A binder for this site on the DUF3820 family protein from Flavobacteriaceae faces a mixed chemical problem. The largely helical surface sets leucine and valine side chains, which favor burial, among acidic and basic groups that need polar partners or water. Here a nanobody is varied against it, and all structures and outcomes described are computed predictions, not measurements.

Target sequence: MYNQHHKGKLLELAHYKMPFGKYKGRYLVDLPIAYLVWFRQKGYPPGKLGEHMQTMLDVKSDGLEPLIRKLQKEFPL

Starting nanobody: EVQLVESGGGLVQTGDSLRLSCAASGSTSSIRSMAWFRQAPGKQRELVARVYYSGIAIYADFAKVRFTISRDTAKQTVYLQMSSLRPEDTAVYYCAVNLDGRWYWGQGTQVTVSS

The predicted pose of the binder on its target:
């Protein structure tokens, strides 16, 4: 069991959806790495979306995408 | 190039708490995540927790209830708050960062938990 503070932030990331563009409505974990890299190169959106996209790219680069998918299964919306 | 210095280890009793600190210096602007690993004698080094720039943290199963990782990005410092320590937590704890797929390591700090 995760501690309550870190569990909330991680679950928010796990269930965050792209609000616009080619992949509107997709979970961030389902975005292609190349799409996230494009935003890193051109600039991430402001606010929580940009923060989560940065973190998701880092998570994917660290090989921890399966953890995100496990959390989606364990704690569905 | 990044240098990492850990502190806060020591000898404690079962049930005690400890807070480890790790300060990063040098070319720190490209650090996207910081982590704690541990290595007990005769065992492989294992991840304890990782915290990303956003403050989002990921934990190994053994750590997710009892340990909290946090980061002070202004000081380029990562912390590990350990509670309800057990003898099996005895290990050298290493601070680490990943830069472009390469790990940089601190010297380690010994944590010893007596029964």
């Amino acid at each position: 069991m995760y501690n309550q503070h870190h569990k909330g932030k991680l679950l928010e990331l796990a269930h965050y959806k792209m609000p616009f563009g080619k992949y509107k409505g997709r979970y961030l974990v389902d975005l292609p790495i190349a799409y996230l890299v494009w935003f890193r190169q051109k600039g991430y959106p402001p606010g929580k979306l940009g923060e989560h996209m940065q973190t998701m790219l880092d998570v994917k680069s660290d090989g921890l995408e399966p953890l995100i998918r496990k959390l989606q299964k364990e704690f569905p919306l | 190039e990044v240098q990492l210095v850990e502190s806060g280890g020591g000898l404690v009793q079962t049930g005690d708490s400890l807070r480890l600190s790790c300060a990063a210096s040098g070319s720190t602007s490209s650090i996207r995540s910081m982590a704690w690993f541990r290595q007990a004698p005769g065992k492989q080094r294992e991840l304890v927790a990782r915290v990303y720039y956003s403050g989002i943290a990921i934990y190994a199963d053994f750590a997710k209830v009892r340990f909290t990782i946090s980061r002070d990005t202004a000081k380029q410092t990562v912390y590990l708050q350990m509670s309800s320590l057990r003898p099996e937590d005895t290990a050298v704890y290493y601070c680490a960062v990943n830069l472009d797929g390469r790990w940089y390591w601190g010297q380690g700090t010994q944590v010893t938990v007596s029964s």

Numbering is sequential along each chain rather than by an antibody scheme. The starting nanobody engages mainly through CDR2, where Tyr52, Ile56 and Ile58 cover the target's nonpolar residues, while its Arg32 and Arg50 pair with target Asp58 and Asp62. All swaps are in the nanobody, and each mutant is compared with the parent sequence, the best design up to that point.

Isoleucine in place of Ala57 (CDR2), with asparagine in place of Asp100 (CDR3), is predicted to strengthen binding. Ile57 offers target His6 more nonpolar surface, while position 100 makes no steady contact either way. The nanobody's Ser33, Leu47 and Asp61 gain contacts with target Asp62, Leu64 and Lys70, respectively, though its Tyr59 loses target His6. Neither swap is isolated, and both carry forward.

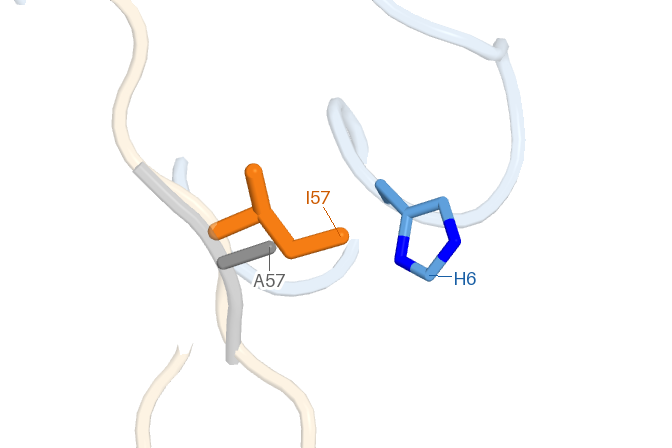
Isoleucine in place of Ala57 beside target His6, with the old side chain gray, the new one orange and target residues blue. Each close-up shows one of several predicted models, with close polar atoms joined by dashes; the text follows the consensus of the predictions, so the two can differ.

Arginine in place of Tyr52 and phenylalanine in place of Gly55, both in CDR2, are predicted to weaken binding sharply. No reliable pose emerges. The parent's Tyr52 lies against target Thr55, Asp58 and Val59 and hydrogen-bonds to Asp62, a combination a flexible, charged chain may not reproduce. Phe55 also adds bulk near target His6.

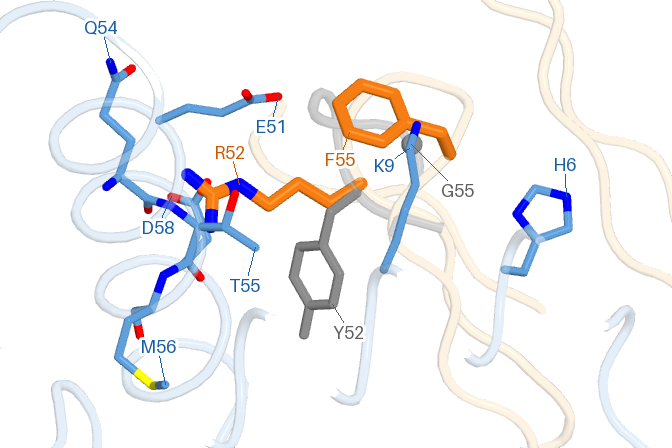
Arg52 and Phe55 overlaid on the parent pose, near target His6, Thr55 and Asp58.

A large predicted weakening follows from threonine in place of Ser54 and phenylalanine in place of Ile56. The model cannot place this mutant with confidence. Ser54 ordinarily touches target Glu51 and hydrogen-bonds to Thr55, while Ile56 nestles against target Lys9, Leu10, Leu13 and Thr55. Either enlargement could crowd this part of CDR2.

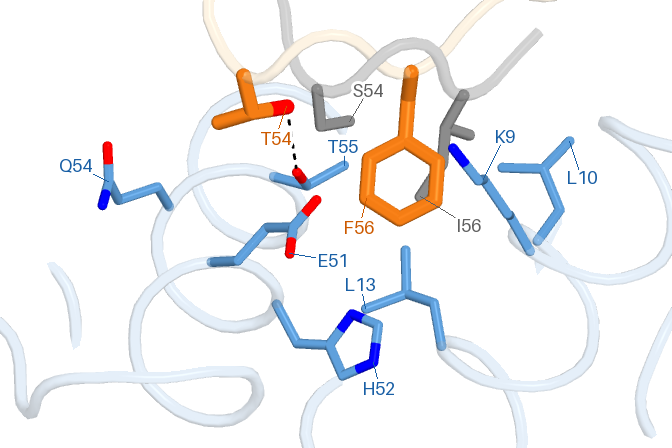
Thr54 and Phe56 with target Leu10, Leu13, Glu51 and Thr55.

With glutamine in place of Ser33 (CDR1) and lysine in place of Ser54, predicted binding is again far weaker. The docking becomes uncertain. The serines hydrogen-bond to target Asp62 and Thr55, respectively, and longer chains may overshoot those partners, even though lysine could in principle pair with target Glu51.

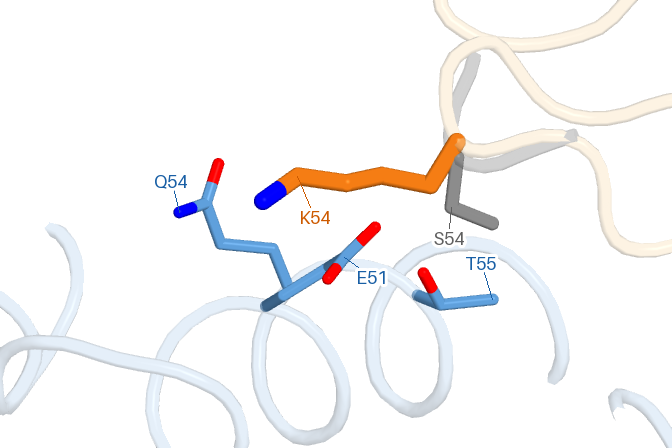
Lys54 overlaid on the parent pose beside target Glu51, Gln54 and Thr55.

Threonine in place of Ser33 and valine in place of Ile56 are predicted to weaken binding. Thr33 only grazes target Asp62, where serine made a hydrogen bond. Val56 keeps target Leu10, Leu13 and Thr55 but misses Lys9. The contacts of nanobody Leu47 and Asp61 also lapse, so the cost has several possible sources.

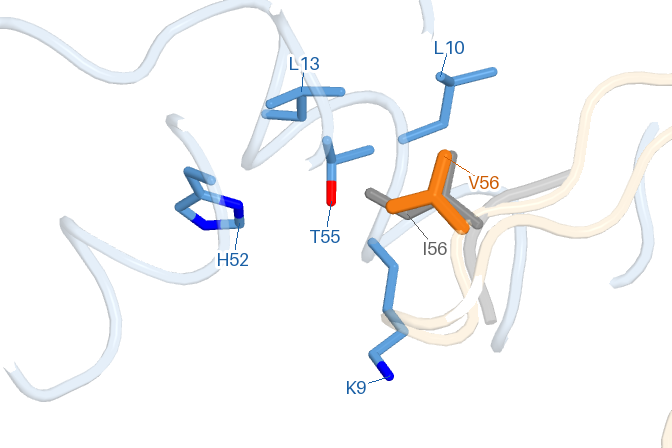
Valine in place of Ile56 among target Lys9, Leu10, Leu13 and Thr55.

The mutant with valine in place of Ser54 and leucine in place of Ile57 is also predicted to bind more weakly. Its pose shifts. Lacking a hydroxyl for target Thr55, Val54 rests on target Lys9 and Leu10, while Leu57 trades target His6 for a backbone hydrogen bond to Met1. Serine may therefore help position the loop.

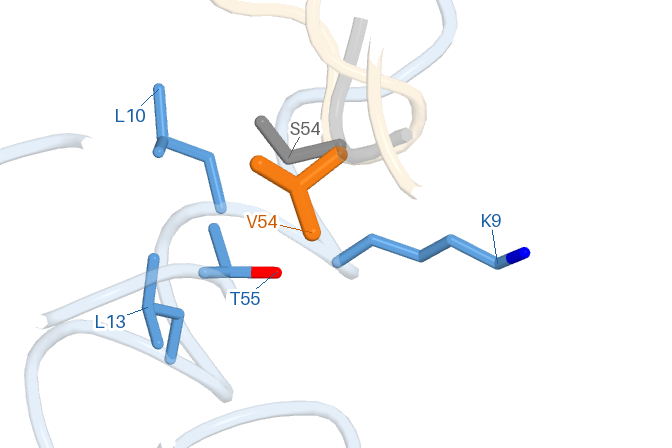
Valine in place of Ser54, with the binders superposed, near target Lys9, Leu10 and Thr55.

Histidine in place of Arg50 (CDR2) and glutamine in place of Ser54 greatly weaken predicted binding. No dependable complex results. Arg50 supplies a salt bridge to target Asp62 and lies against Leu64, whereas histidine is shorter and mostly neutral. Gln54, like the other replacements for this serine, may be too large.

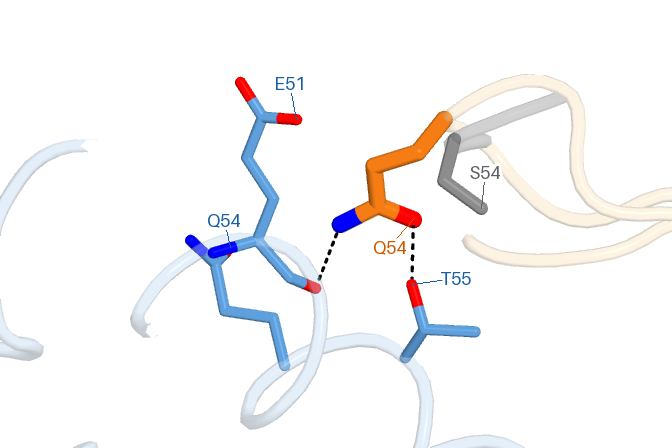
Glutamine in place of Ser54 beside target Glu51, Gln54 and Thr55.

Glycine in place of Ser30 (CDR1), with valine in place of Ile56, is predicted to strengthen binding. Position 30 has no steady partner, and Val56 here retains all of isoleucine's contacts. Nanobody Arg32 loses its bonds to target Gln54 and Asp58 and approaches the like-charged Arg40, while Ser33 loses its hydrogen bond. These contacts do not explain the gain. Both swaps enter the parent sequence.

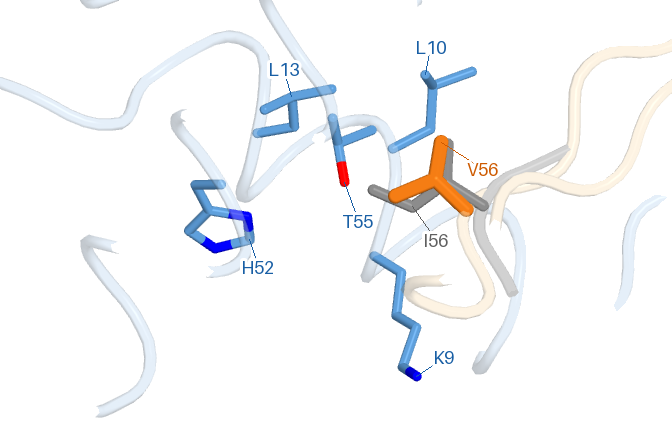
Valine in place of Ile56 against target Lys9, Leu10, Leu13 and Thr55.

Predicted binding strengthens with alanine in place of Tyr53 (CDR2) and proline in place of Trp103 (CDR3). The old rings merely brush target Gln54 and Asp62, and neither replacement makes steady contact. However, nanobody Leu47 and Asp61 regain target Leu64 and Lys70, and its Asn98 now hydrogen-bonds to target Asp62. Removing peripheral bulk may let the nanobody seat better. Both swaps are kept.

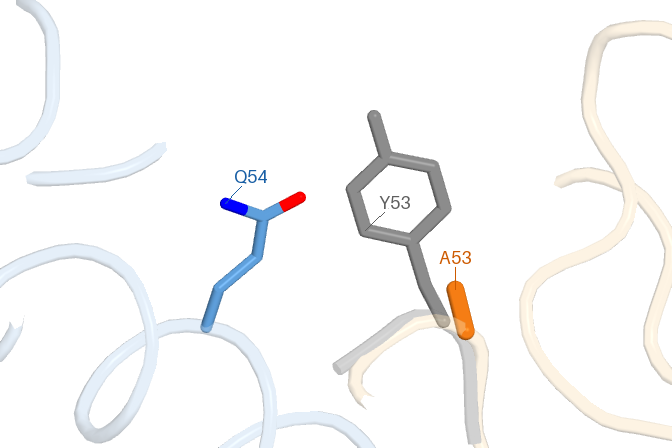
Alanine in place of Tyr53 near target Gln54.

Alanine in place of Gly55 and leucine in place of Ile57 are predicted to weaken binding. The contacts give no reason, since position 55 still skims target Lys9 and position 57 still meets target His6. The loop may prefer glycine's backbone freedom or isoleucine's branching.

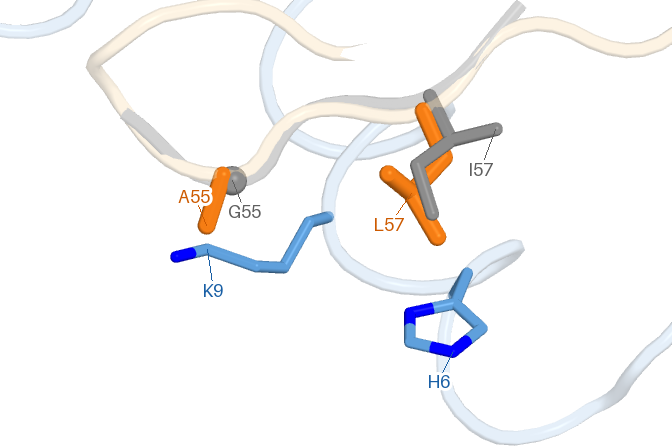
Ala55 and Leu57 beside target His6 and Lys9.

Tyrosine in place of Ser33, with valine in place of Tyr52, severely weakens predicted binding. The mutant has no well-defined pose. Valine lacks both the broad ring and the hydroxyl that serves target Asp62, and a new tyrosine at position 33, where serine only grazes that aspartate, evidently does not compensate.

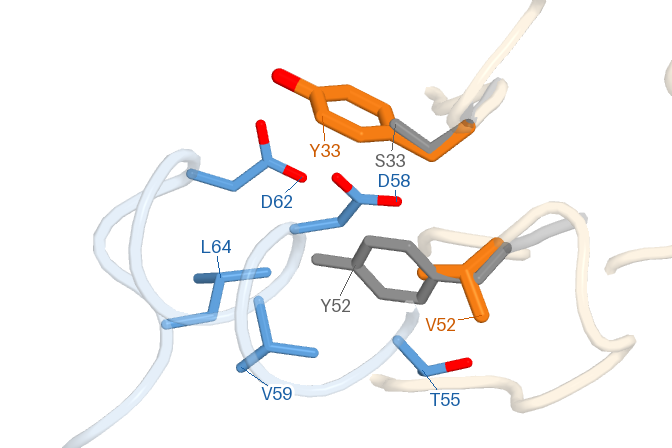
Tyr33 and Val52 overlaid on the parent pose, near target Val59, Asp62 and Leu64.

Much weaker binding is predicted for alanine in place of Tyr52 and tryptophan in place of Ile58. The orientation is unresolved. Ile58 now fits among target Leu10, Val59, Leu64 and Leu67, so tryptophan may overfill that hydrophobic patch while alanine leaves a gap beside it.

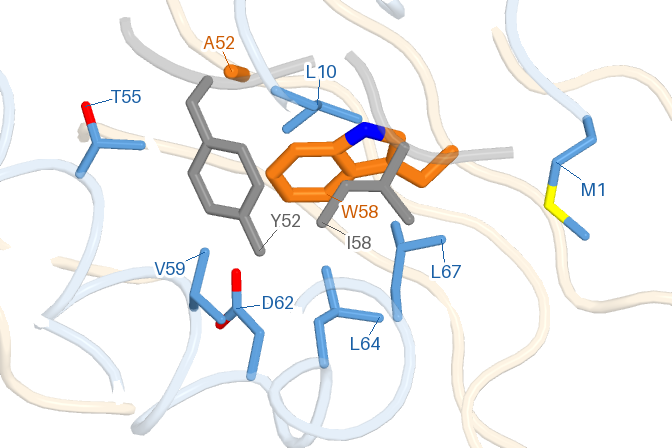
Ala52 and Trp58 with target Leu10, Val59, Asp62, Leu64 and Leu67.

Histidine in place of Tyr52 and lysine in place of Ile57 are predicted to weaken binding substantially. The model finds no trustworthy arrangement. Histidine keeps a polar ring but may fall short of target Asp62, and lysine puts a charge where isoleucine covers target His6.

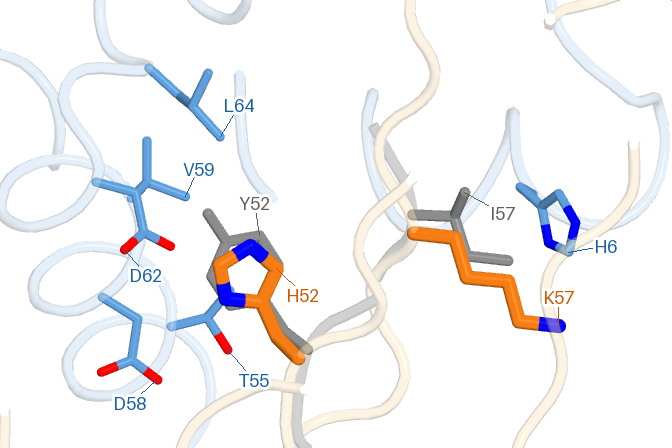
His52 and Lys57 near target His6, Thr55 and Asp62.

For isoleucine in place of Tyr52 and serine in place of Tyr59 (CDR2), the predicted weakening is likewise large. No secure pose remains. Isoleucine is hydrophobic but cannot hydrogen-bond to target Asp62, and serine removes a ring that in this parent again rests on target His6.

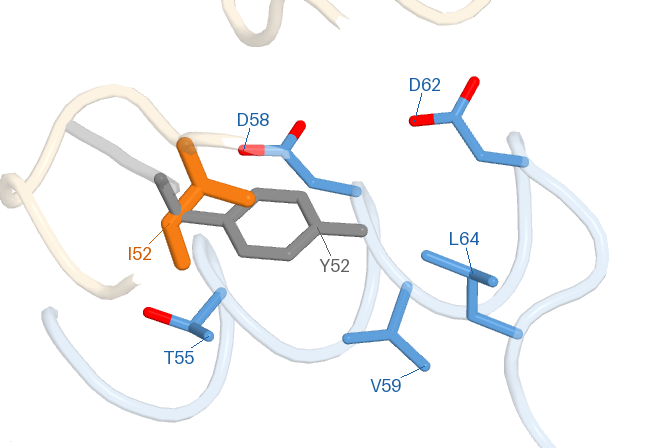
Isoleucine in place of Tyr52 near target Thr55, Asp58, Val59 and Asp62.

Glutamate in place of Arg32 (CDR1), with leucine in place of Tyr59, is predicted to weaken binding greatly. Placement is again unreliable. Reversing the charge could relieve repulsion from target Arg40, but it would set an acid against target Asp58, which Arg32 touches. The loss of the ring on target His6 may also contribute.

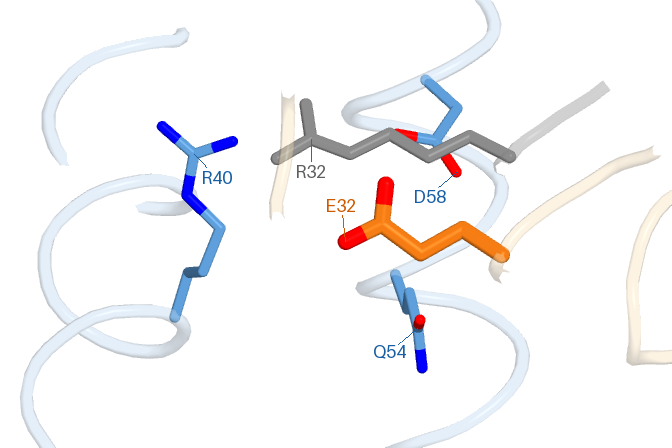
Glutamate in place of Arg32 among target Arg40, Gln54 and Asp58.

Isoleucine in place of Val56 and serine in place of Asn98 (CDR3) leave predicted binding essentially unchanged. Ile56 reaches target Lys9, which this parent's valine misses, and Ser98 preserves the hydrogen bond to target Asp62. Nanobody Arg32 recovers its bonds to target Gln54 and Asp58 without net benefit. Both positions appear to tolerate conservative swaps, and the parent sequence stays.

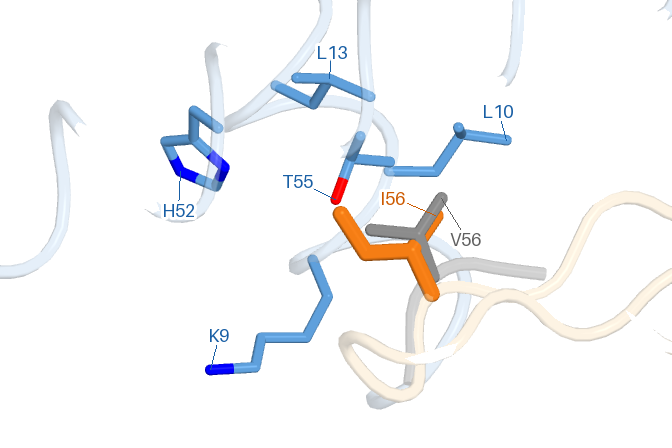
Isoleucine in place of Val56 against target Lys9, Leu10, Leu13 and Thr55.

Tryptophan in place of Tyr52 and glutamine in place of Ile58 cause a steep weakening of predicted binding. The complex is poorly determined. Tryptophan is bulkier and lacks tyrosine's hydroxyl, while glutamine would bring a polar amide against the target's leucines.

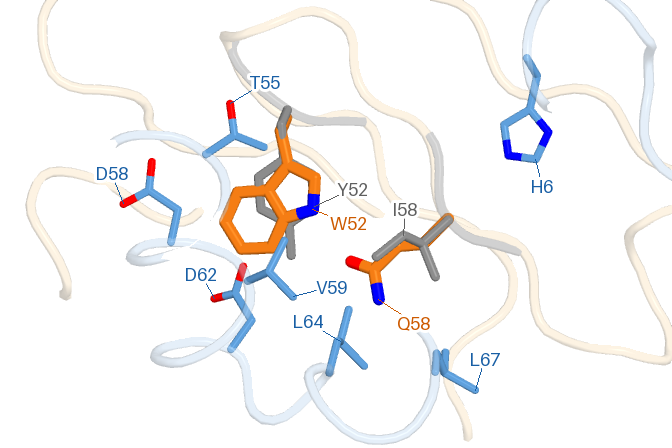
Trp52 and Gln58 overlaid on the parent pose, near target Val59, Asp62, Leu64 and Leu67.

The mutant carrying alanine in place of Gly55 and lysine in place of Tyr59 is predicted to bind more weakly. Ala55 still only skims target Lys9, Lys59 gives up target His6, and nanobody Ile58 loses target Leu67. Tyr59 may help seat its neighbor, although Ala55, present in an earlier weakened mutant, could share the cost.

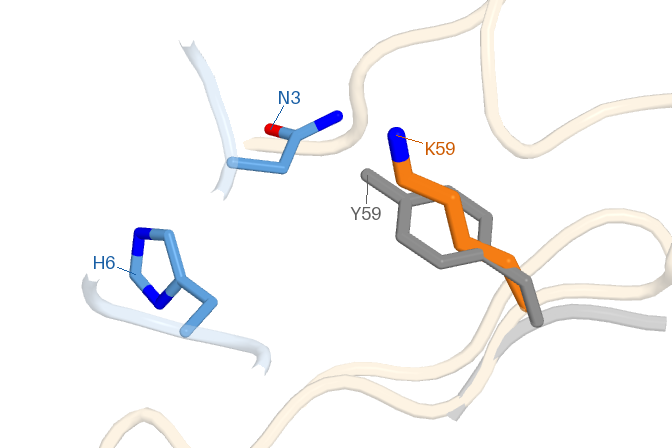
Lysine in place of Tyr59 near target Asn3 and His6.

Histidine in place of Arg50 and valine in place of Ile58 are predicted to weaken binding. His50 still touches target Leu64, but its salt bridge to Asp62 is reduced to a hydrogen bond. Val58 keeps the target's Leu10, Leu64 and Leu67 but misses Val59. Because a pose survives with His50 here, Gln54 probably contributed to the earlier, larger loss.

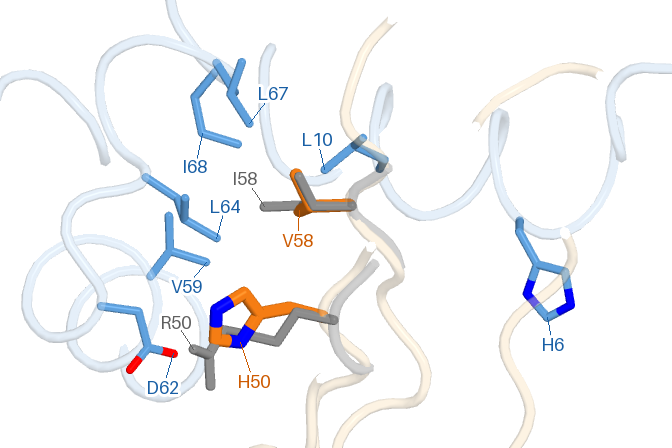
His50 and Val58 with target Leu10, Val59, Asp62, Leu64 and Leu67.

The best design carries Gly30, Ala53, Val56, Ile57, Asn100 and Pro103. It is predicted to bind far more strongly than the starting nanobody, through a confidently modelled interface.

Final nanobody: EVQLVESGGGLVQTGDSLRLSCAASGSTSGIRSMAWFRQAPGKQRELVARVYASGVIIYADFAKVRFTISRDTAKQTVYLQMSSLRPEDTAVYYCAVNLNGRPYWGQGTQVTVSS

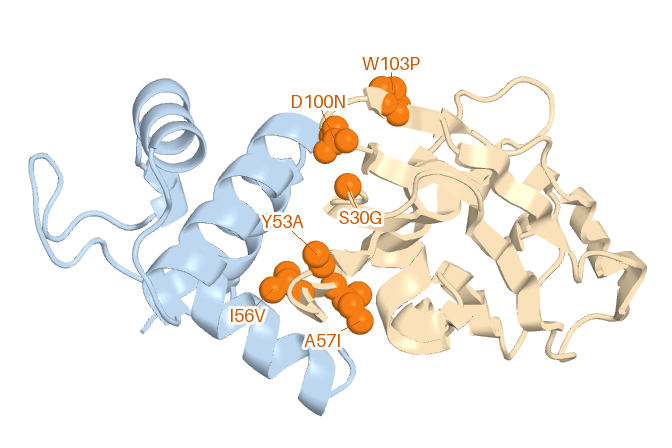
The final complex, with the target pale blue, the nanobody pale orange and side chains that differ from the start as orange spheres.

The predictions favor a closely fitted CDR2, although paired swaps make each assignment an inference. Position 52 is best served by tyrosine, whose ring covers target Thr55, Asp58 and Val59 while its hydroxyl meets Asp62. That aspartate also takes a salt bridge from nanobody Arg50 and a hydrogen bond from asparagine or serine at 98. The target's hydrophobic patches suit valine or isoleucine at 56 and isoleucine at 58, and its His6 suits nanobody Ile57 and Tyr59. Framework Leu47 and Asp61 extend the interface to target Leu64 and Lys70.

The models also favor small residues in the CDR2 turn, with serine at 54 for target Thr55 and glycine at 55, and they do not require the peripheral rings at 53 and 103. Changes to avoid include replacing Tyr52 or Tyr59, enlarging Ser33 or Ser54, putting an acid at 32 beside target Asp58, and placing bulky aromatic or polar side chains against the target's leucines.